Side-chain swaps in a minibinder against a Bacteroidota single-stranded DNA-binding protein

The starting design is a 92-residue minibinder that sits with its fourth strand alongside a strand of its target, a single-stranded DNA-binding protein from Bacteroidota. All structures and outcomes here are computed predictions, and none comes from an experiment.

Target sequence: MESAINKVVLSGFAGADAEVKNLSGNQKLARVNLAVNEYYKNSSGEEVKKTQWFTLTFWNAKADLALEQIKKGTRLTIEGRLQTGSYEAKDGTKRFTTDIVVNEVAIKEIDLAN

Starting design: SIADEVKKVVNEIFLLGPRKGKREGDFIVFNTVKFIHQKDENGNDKAIAFYLRAFYDLKTKEIIYKLKGAETFNSLEELLEKLKKIKKELEQ

The predicted pose of the binder on its target:
């Protein structure tokens, strides 16, 4: 029996600083909203930018790294998997989510000298 | 302070990285370390080292870090001892 393939690779920038939540049992997660820009030409030949937003979830040691290193504007590339979920909003409606659980992260720093 | 000495040794390890790194195409690839220091909910010290692989882009002068591992220490003193050992290994 083989597991299905569930793999996402994205590059973009953080829309805000990483946010961390400590959970019960020594579990920790961090969330980052990743902006991914896509450029294409419309039917009139004009270049248009489309920005898509993805929620990244970093667990445990990766959460600690995200909190320390990911600020608004930080460029990063991730490899992870899609994870669906749901919750009840304050108004009682059920909301559905799709997050990316990060497996590998590469963080780009500009103007790094010692 | 012990915190200042940790920061100094972390910086020294980073400065040694490119010199001891391996060229892979347009990158120099080397290992390095970053850290955080925080208190737990009981007020006890907690220090975390992040072991990173760095890719220094020779064209753009940008650096990319990938997390390779992490280690938690009960004090900055214990972290400093580990960092001095890493630095010594790098100097060889």

Binder Ile63 and Tyr65 join the two strands through backbone hydrogen bonds to target Glu109 and Ile107, respectively. Beside them, binder Glu62 forms a salt bridge with target Lys108, and binder Ile64 and Lys66 rest on target Ala106. The binder also covers a target helix, with Lys34 against target Gln69, Ile36 against target Glu68, Phe50 against target Asp64 and Leu65, and Leu67 against target Lys62 and Leu65. Every swap is made in the binder and judged against the parent sequence, meaning the best design up to that point.

Trial 1 is Phe50Asn, and its predicted consequence for complex formation is a loss. Phe50, on the binder's third strand, lays its ring against target Asp64 and Leu65. With asparagine there, the model finds no reliable placement for the binder, perhaps because a short polar side chain cannot cover the leucine. The parent sequence stays.

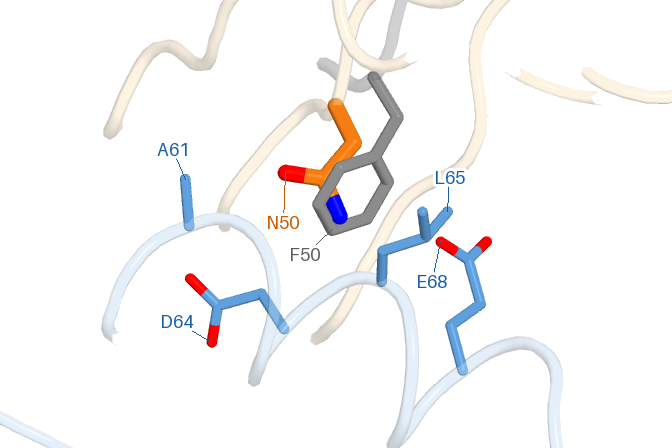
Phe50Asn near target Ala61, Asp64, Leu65 and Glu68, with the old side chain in gray, the new one in orange and target residues in blue. Throughout, dashed lines are the polar contacts of just the one model drawn; the text goes by what most predictions agree on, which may be fewer bonds.

Trial 2 is Leu67Phe. Put simply, the swap is predicted to make the binder stick far more tightly. Like the leucine, this fourth-strand phenylalanine lies against target Lys62 and Leu65, but its backbone now also hydrogen-bonds to that of target Val105. The broader ring may seat the strand so that the pairing extends. Leu67Phe enters the parent sequence.

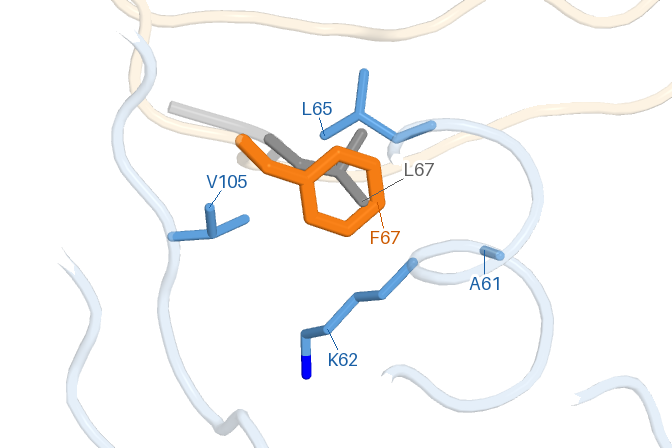
Leu67Phe with target Ala61, Lys62, Leu65 and Val105.

In trial 3, if Ile63Tyr goes ahead, the parent sequence is expected to be roughly matched as a binder. Either residue makes the fourth strand's backbone hydrogen bond to target Glu109, which probably explains the tolerance for a different side chain. Binder Ile64 loses touch with target Ala106 at no evident cost. Ile63 is retained.

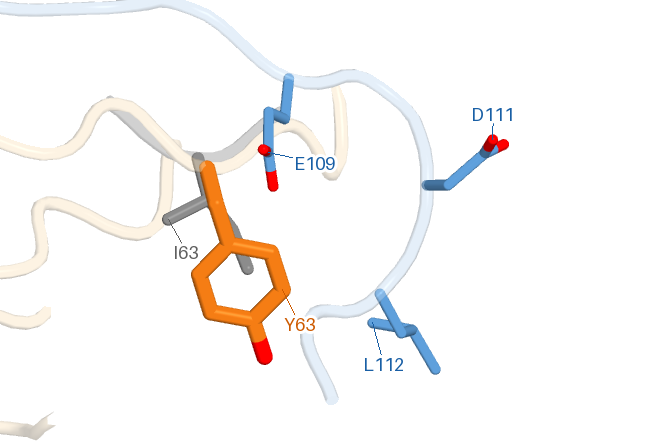
Ile63Tyr with target Glu109, Asp111 and Leu112.

Trial 4 is Phe50His, and per the model, binding moves sharply downward. The phenylalanine's contacts with target Asp64 and Leu65 give way to an uncertain complex. Histidine is aromatic but smaller and more polar, which suggests that a ring alone is insufficient and that hydrophobic surface matters here. The swap is dropped.

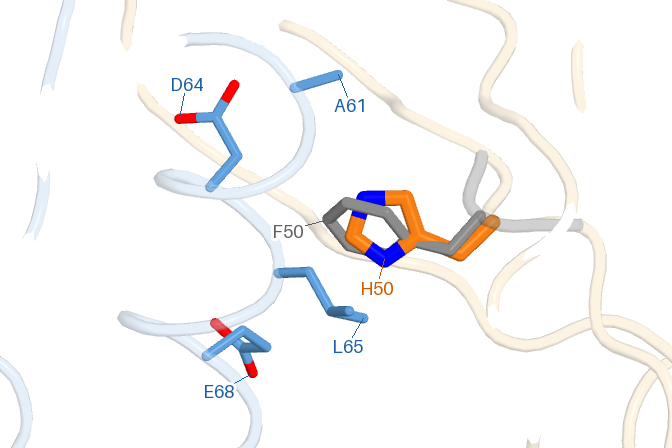
Phe50His with target Ala61, Asp64, Leu65 and Glu68.

Trial 5 is Lys66Phe, and the computed effect on complex formation is a large loss. In the parent sequence, this fourth-strand lysine forms a salt bridge with target Glu104. Phenylalanine offers the carboxylate only uncharged bulk, a plausible reason why the variant has no dependable binding arrangement. Lys66 stays.

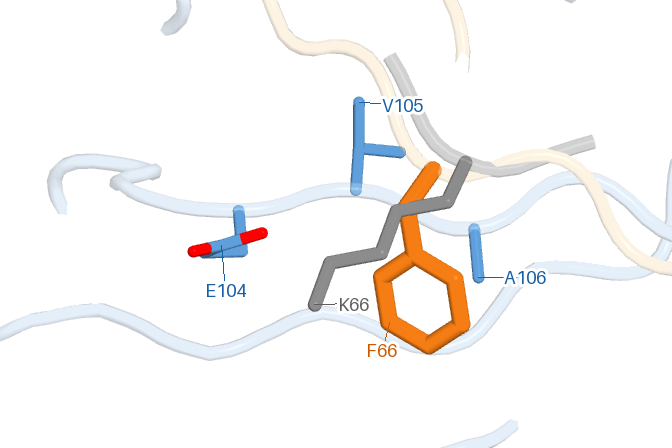
Lys66Phe with target Glu104, Val105 and Ala106.

Trial 6, Ile36His, leaves the binder predicted to stick about as tightly as before. On the second strand, isoleucine leans against target Glu68, whereas histidine hydrogen-bonds to it. One kind of contact seems to substitute for the other with no net benefit, and the parent sequence is unchanged.

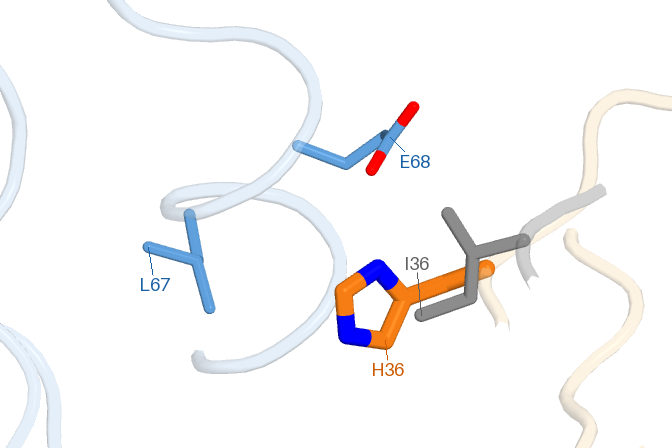
Ile36His with target Leu67 and Glu68.

Trial 7 repeats Phe50Asn, now alongside binder Phe67, and the parent sequence is expected to be much the better binder. The ring that covers target Asp64 and Leu65 is removed, and again the model cannot settle on a complex. The improvement at position 67 apparently does not make Phe50 dispensable, and the swap is set aside.

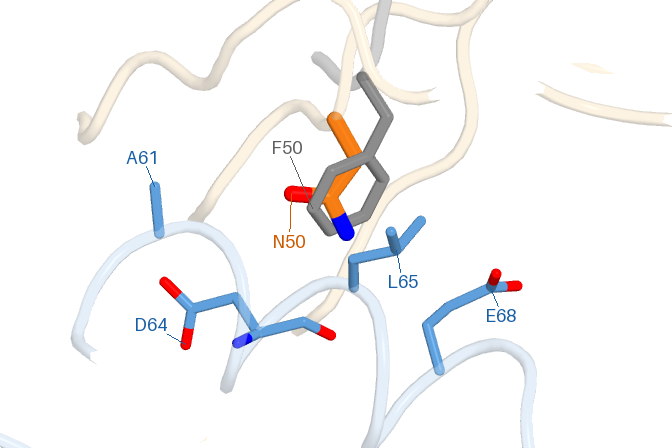
Phe50Asn with target Ala61, Asp64, Leu65 and Glu68.

Trial 8 is Phe50Tyr, and modelled binding moves downward. Tyrosine keeps the contacts with target Asp64 and Leu65 and adds a hydrogen bond to the backbone of target Ala61. Elsewhere, binder Ile36 reaches target Asp64 and binder Glu62 pairs with target Arg75, while binder Lys34 loses its salt bridge to target Glu109. That loss, or the cost of taking a hydroxyl out of water, may outweigh the additions. Phe50 stays.

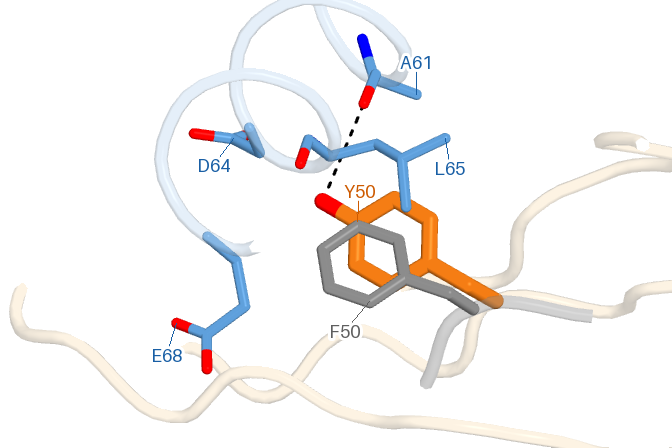
Phe50Tyr with target Ala61, Asp64, Leu65 and Glu68.

Trial 9 is Ala70Met, and its predicted consequence for the complex is a large loss. The fourth-strand alanine only grazes target Ala61, and the methionine variant cannot be placed with confidence. There may be too little room for a long side chain, though the contacts do not establish this. Ala70 is kept.

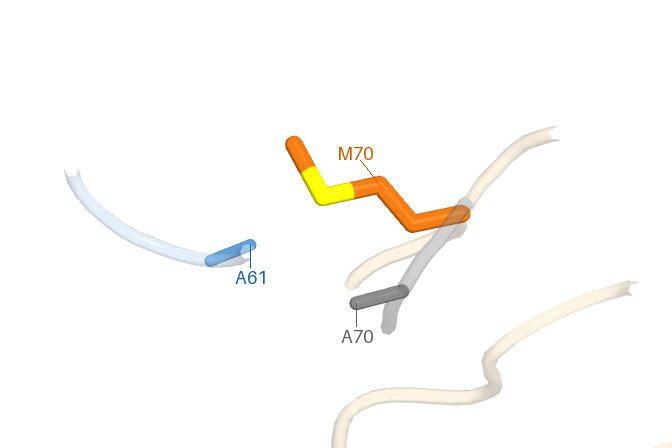
Ala70Met with target Ala61.

Trial 10 combines Ile48Arg and Tyr65Leu, which together are predicted to make the binder stick less tightly. On the third strand, Ile48 touches target Asp64; arginine adds a salt bridge to it and reaches target Ala61. Binder Leu65 keeps the backbone bond to target Ile107 and still touches target Glu109, but lacks tyrosine's hydrogen bond to that glutamate. Binder Phe14 and Pro18 also meet target Leu112, and binder Glu62 pairs with target Arg75. The missing hydrogen bond may matter, but neither swap can be blamed alone, and neither is kept.

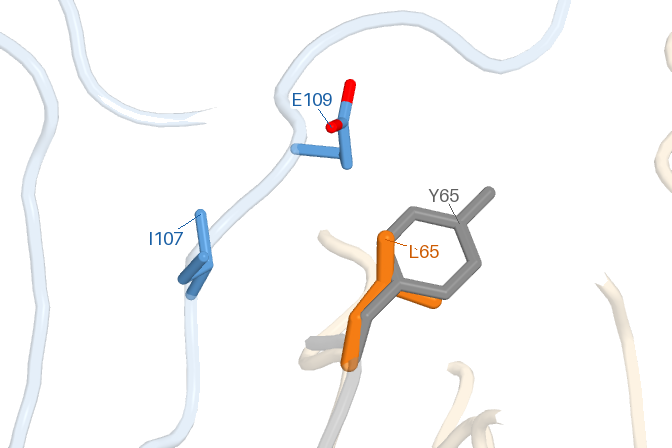
Tyr65Leu with target Ile107 and Glu109.

In trial 11, if Gly17Ala and Tyr65Arg go ahead, the result is expected to bind about as well as the parent sequence. Position 17, in the binder's first helix, has no lasting target contact either way. Binder Arg65 preserves the backbone bond to target Ile107 and replaces the hydrogen bond to target Glu109 with a salt bridge, possibly an even exchange. Binder Gln38 gains a hydrogen bond to target Lys28, and binder Lys66 settles against target Glu104 and Ala106. Neither swap is carried forward.

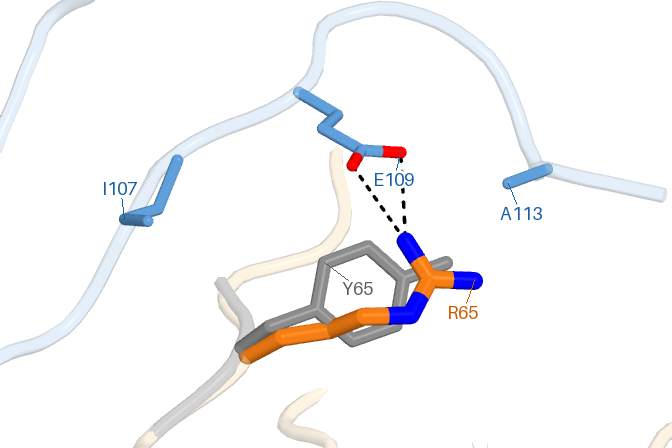
Tyr65Arg with target Ile107, Glu109 and Ala113.

Trial 12 is Glu62His, and per the model, binding falls steeply. Histidine still lies against target Lys108 and also touches target Ile110, but the glutamate's salt bridge to that lysine is gone. Binder Lys34 also leaves target Gln69. The likely lesson is that extra contact from a mostly neutral ring cannot replace the charge pair. Glu62 stays.

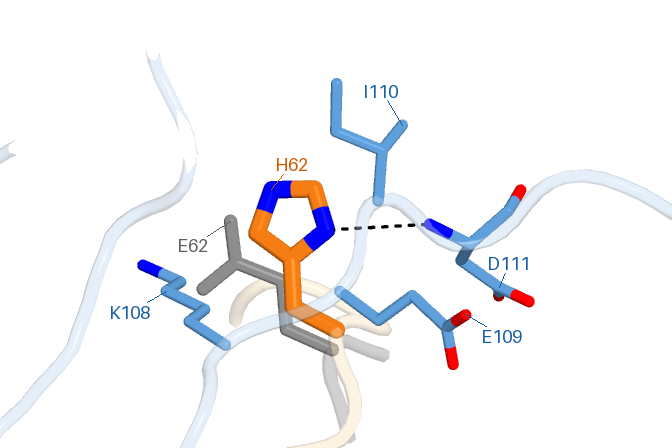
Glu62His with target Lys108, Glu109, Ile110 and Asp111.

Trial 13 is Phe67Met, and the computed result for complex formation is a large loss. Methionine holds on to target Lys62 and Leu65 and adds target Ala61, yet the backbone bond to target Val105 disappears. New contacts from binder Glu62 to target Arg75 and binder Lys66 to target Ala106 do not compensate. Leucine lacks the same bond, so the ring's rigid shape seems to supply something that hydrophobicity alone does not. Phe67 stays.

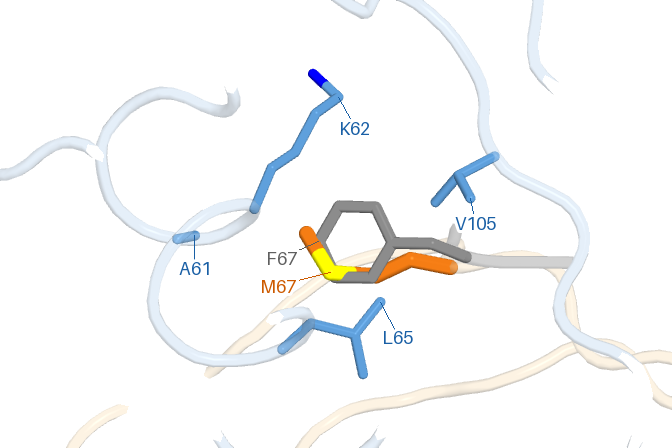
Phe67Met with target Ala61, Lys62, Leu65 and Val105.

Trial 14 combines Glu62Asn and Phe67Asn. Put simply, the pair is predicted to make the binder stick far less tightly. It removes both the charge facing target Lys108 and the ring on target Lys62 and Leu65, and no trustworthy complex emerges. This agrees with the single swaps at both positions, although each asparagine's share is unknown. Both are dropped.

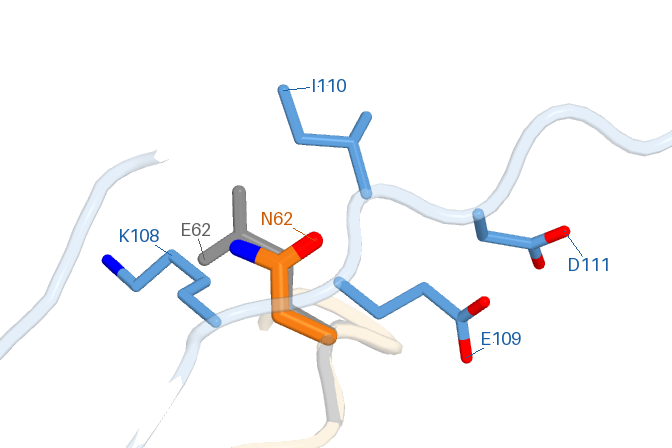
Glu62Asn, with the variant overlaid on the parent sequence's pose, near target Lys108, Glu109, Ile110 and Asp111.

In trial 15, if Pro18Lys and Ile36Met go ahead, the parent sequence is expected to be outperformed as a binder. Where isoleucine meets only target Glu68, the longer methionine spans target Asp64, Leu67 and Glu68. Binder Ile64 loses its contact with target Ala106. Neither residue at position 18 touches the target consistently here, though replacing proline could steady the binder's first helix. Either swap may contribute, and both enter the parent sequence.

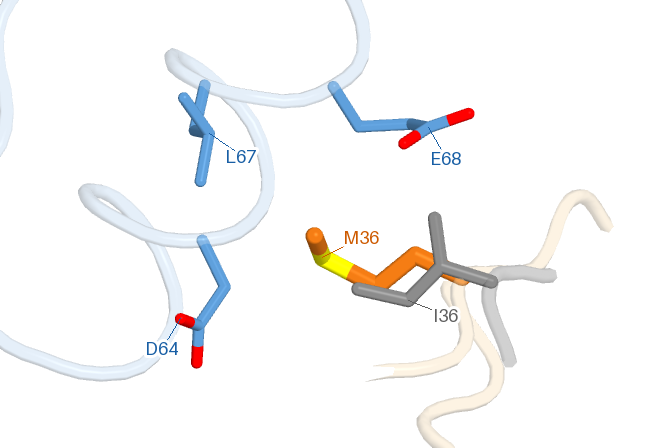
Ile36Met with target Asp64, Leu67 and Glu68.

Trial 16 is Phe14Lys, and modelled binding moves upward. The phenylalanine, in the binder's first helix, has no persistent target contact, whereas lysine forms a salt bridge with target Asp111, in the loop beyond the paired strand. Giving that acid a flexible, positive partner probably accounts for the gain. The swap is kept.

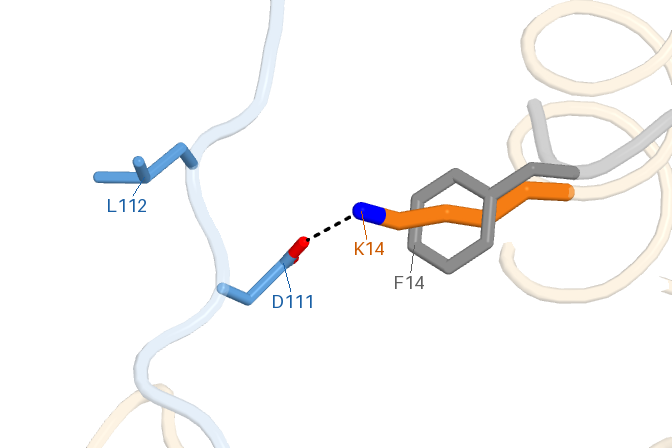
Phe14Lys with target Asp111 and Leu112.

The best design overall carries Phe14Lys, Pro18Lys, Ile36Met and Leu67Phe, and is predicted to bind far better than the start. Its interface is modelled with confidence, and in it binder Lys18 joins Lys14 in pairing with target Asp111.

Final design: SIADEVKKVVNEIKLLGKRKGKREGDFIVFNTVKFMHQKDENGNDKAIAFYLRAFYDLKTKEIIYKFKGAETFNSLEELLEKLKKIKKELEQ

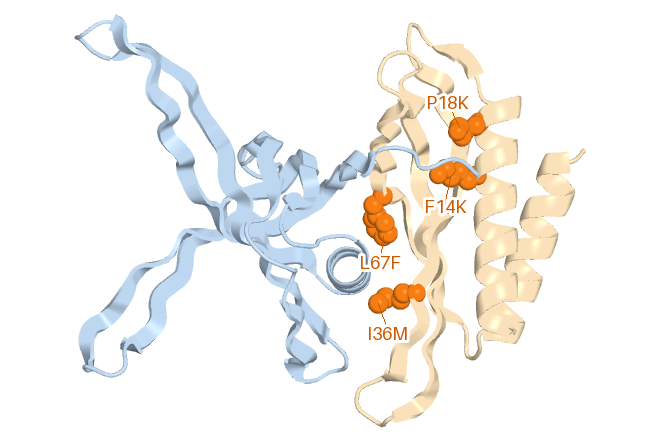
The whole final complex, with the target in pale blue, the binder in pale orange and the side chains that differ from the start as orange spheres.

Against this target, the predictions favor a binder whose fourth strand pairs through the backbone with target Val105, Ile107, Glu109 and Asp111, while hydrophobic side chains cover the target helix around Leu65. Phenylalanine is preferred at binder positions 50 and 67 over everything else tried. Position 36 is more permissive: histidine matches isoleucine, and methionine reaches more of the helix, although its benefit is seen only together with Pro18Lys.

Around that core, the predictions favor complementary charges, with binder Glu62 facing target Lys108, binder Lys66 facing target Glu104 and binder Lys14 facing target Asp111. Binder position 63 accepts isoleucine or tyrosine, and position 65 appears to suit a polar partner for target Glu109, on evidence from paired swaps only. The predictions disfavor polar groups at position 50, even tyrosine's hydroxyl, as well as losing the ring at 67, removing the charge at 62 or 66, and putting methionine's bulk at 70. Added contacts elsewhere are no assurance of better predicted binding when one of these features is given up.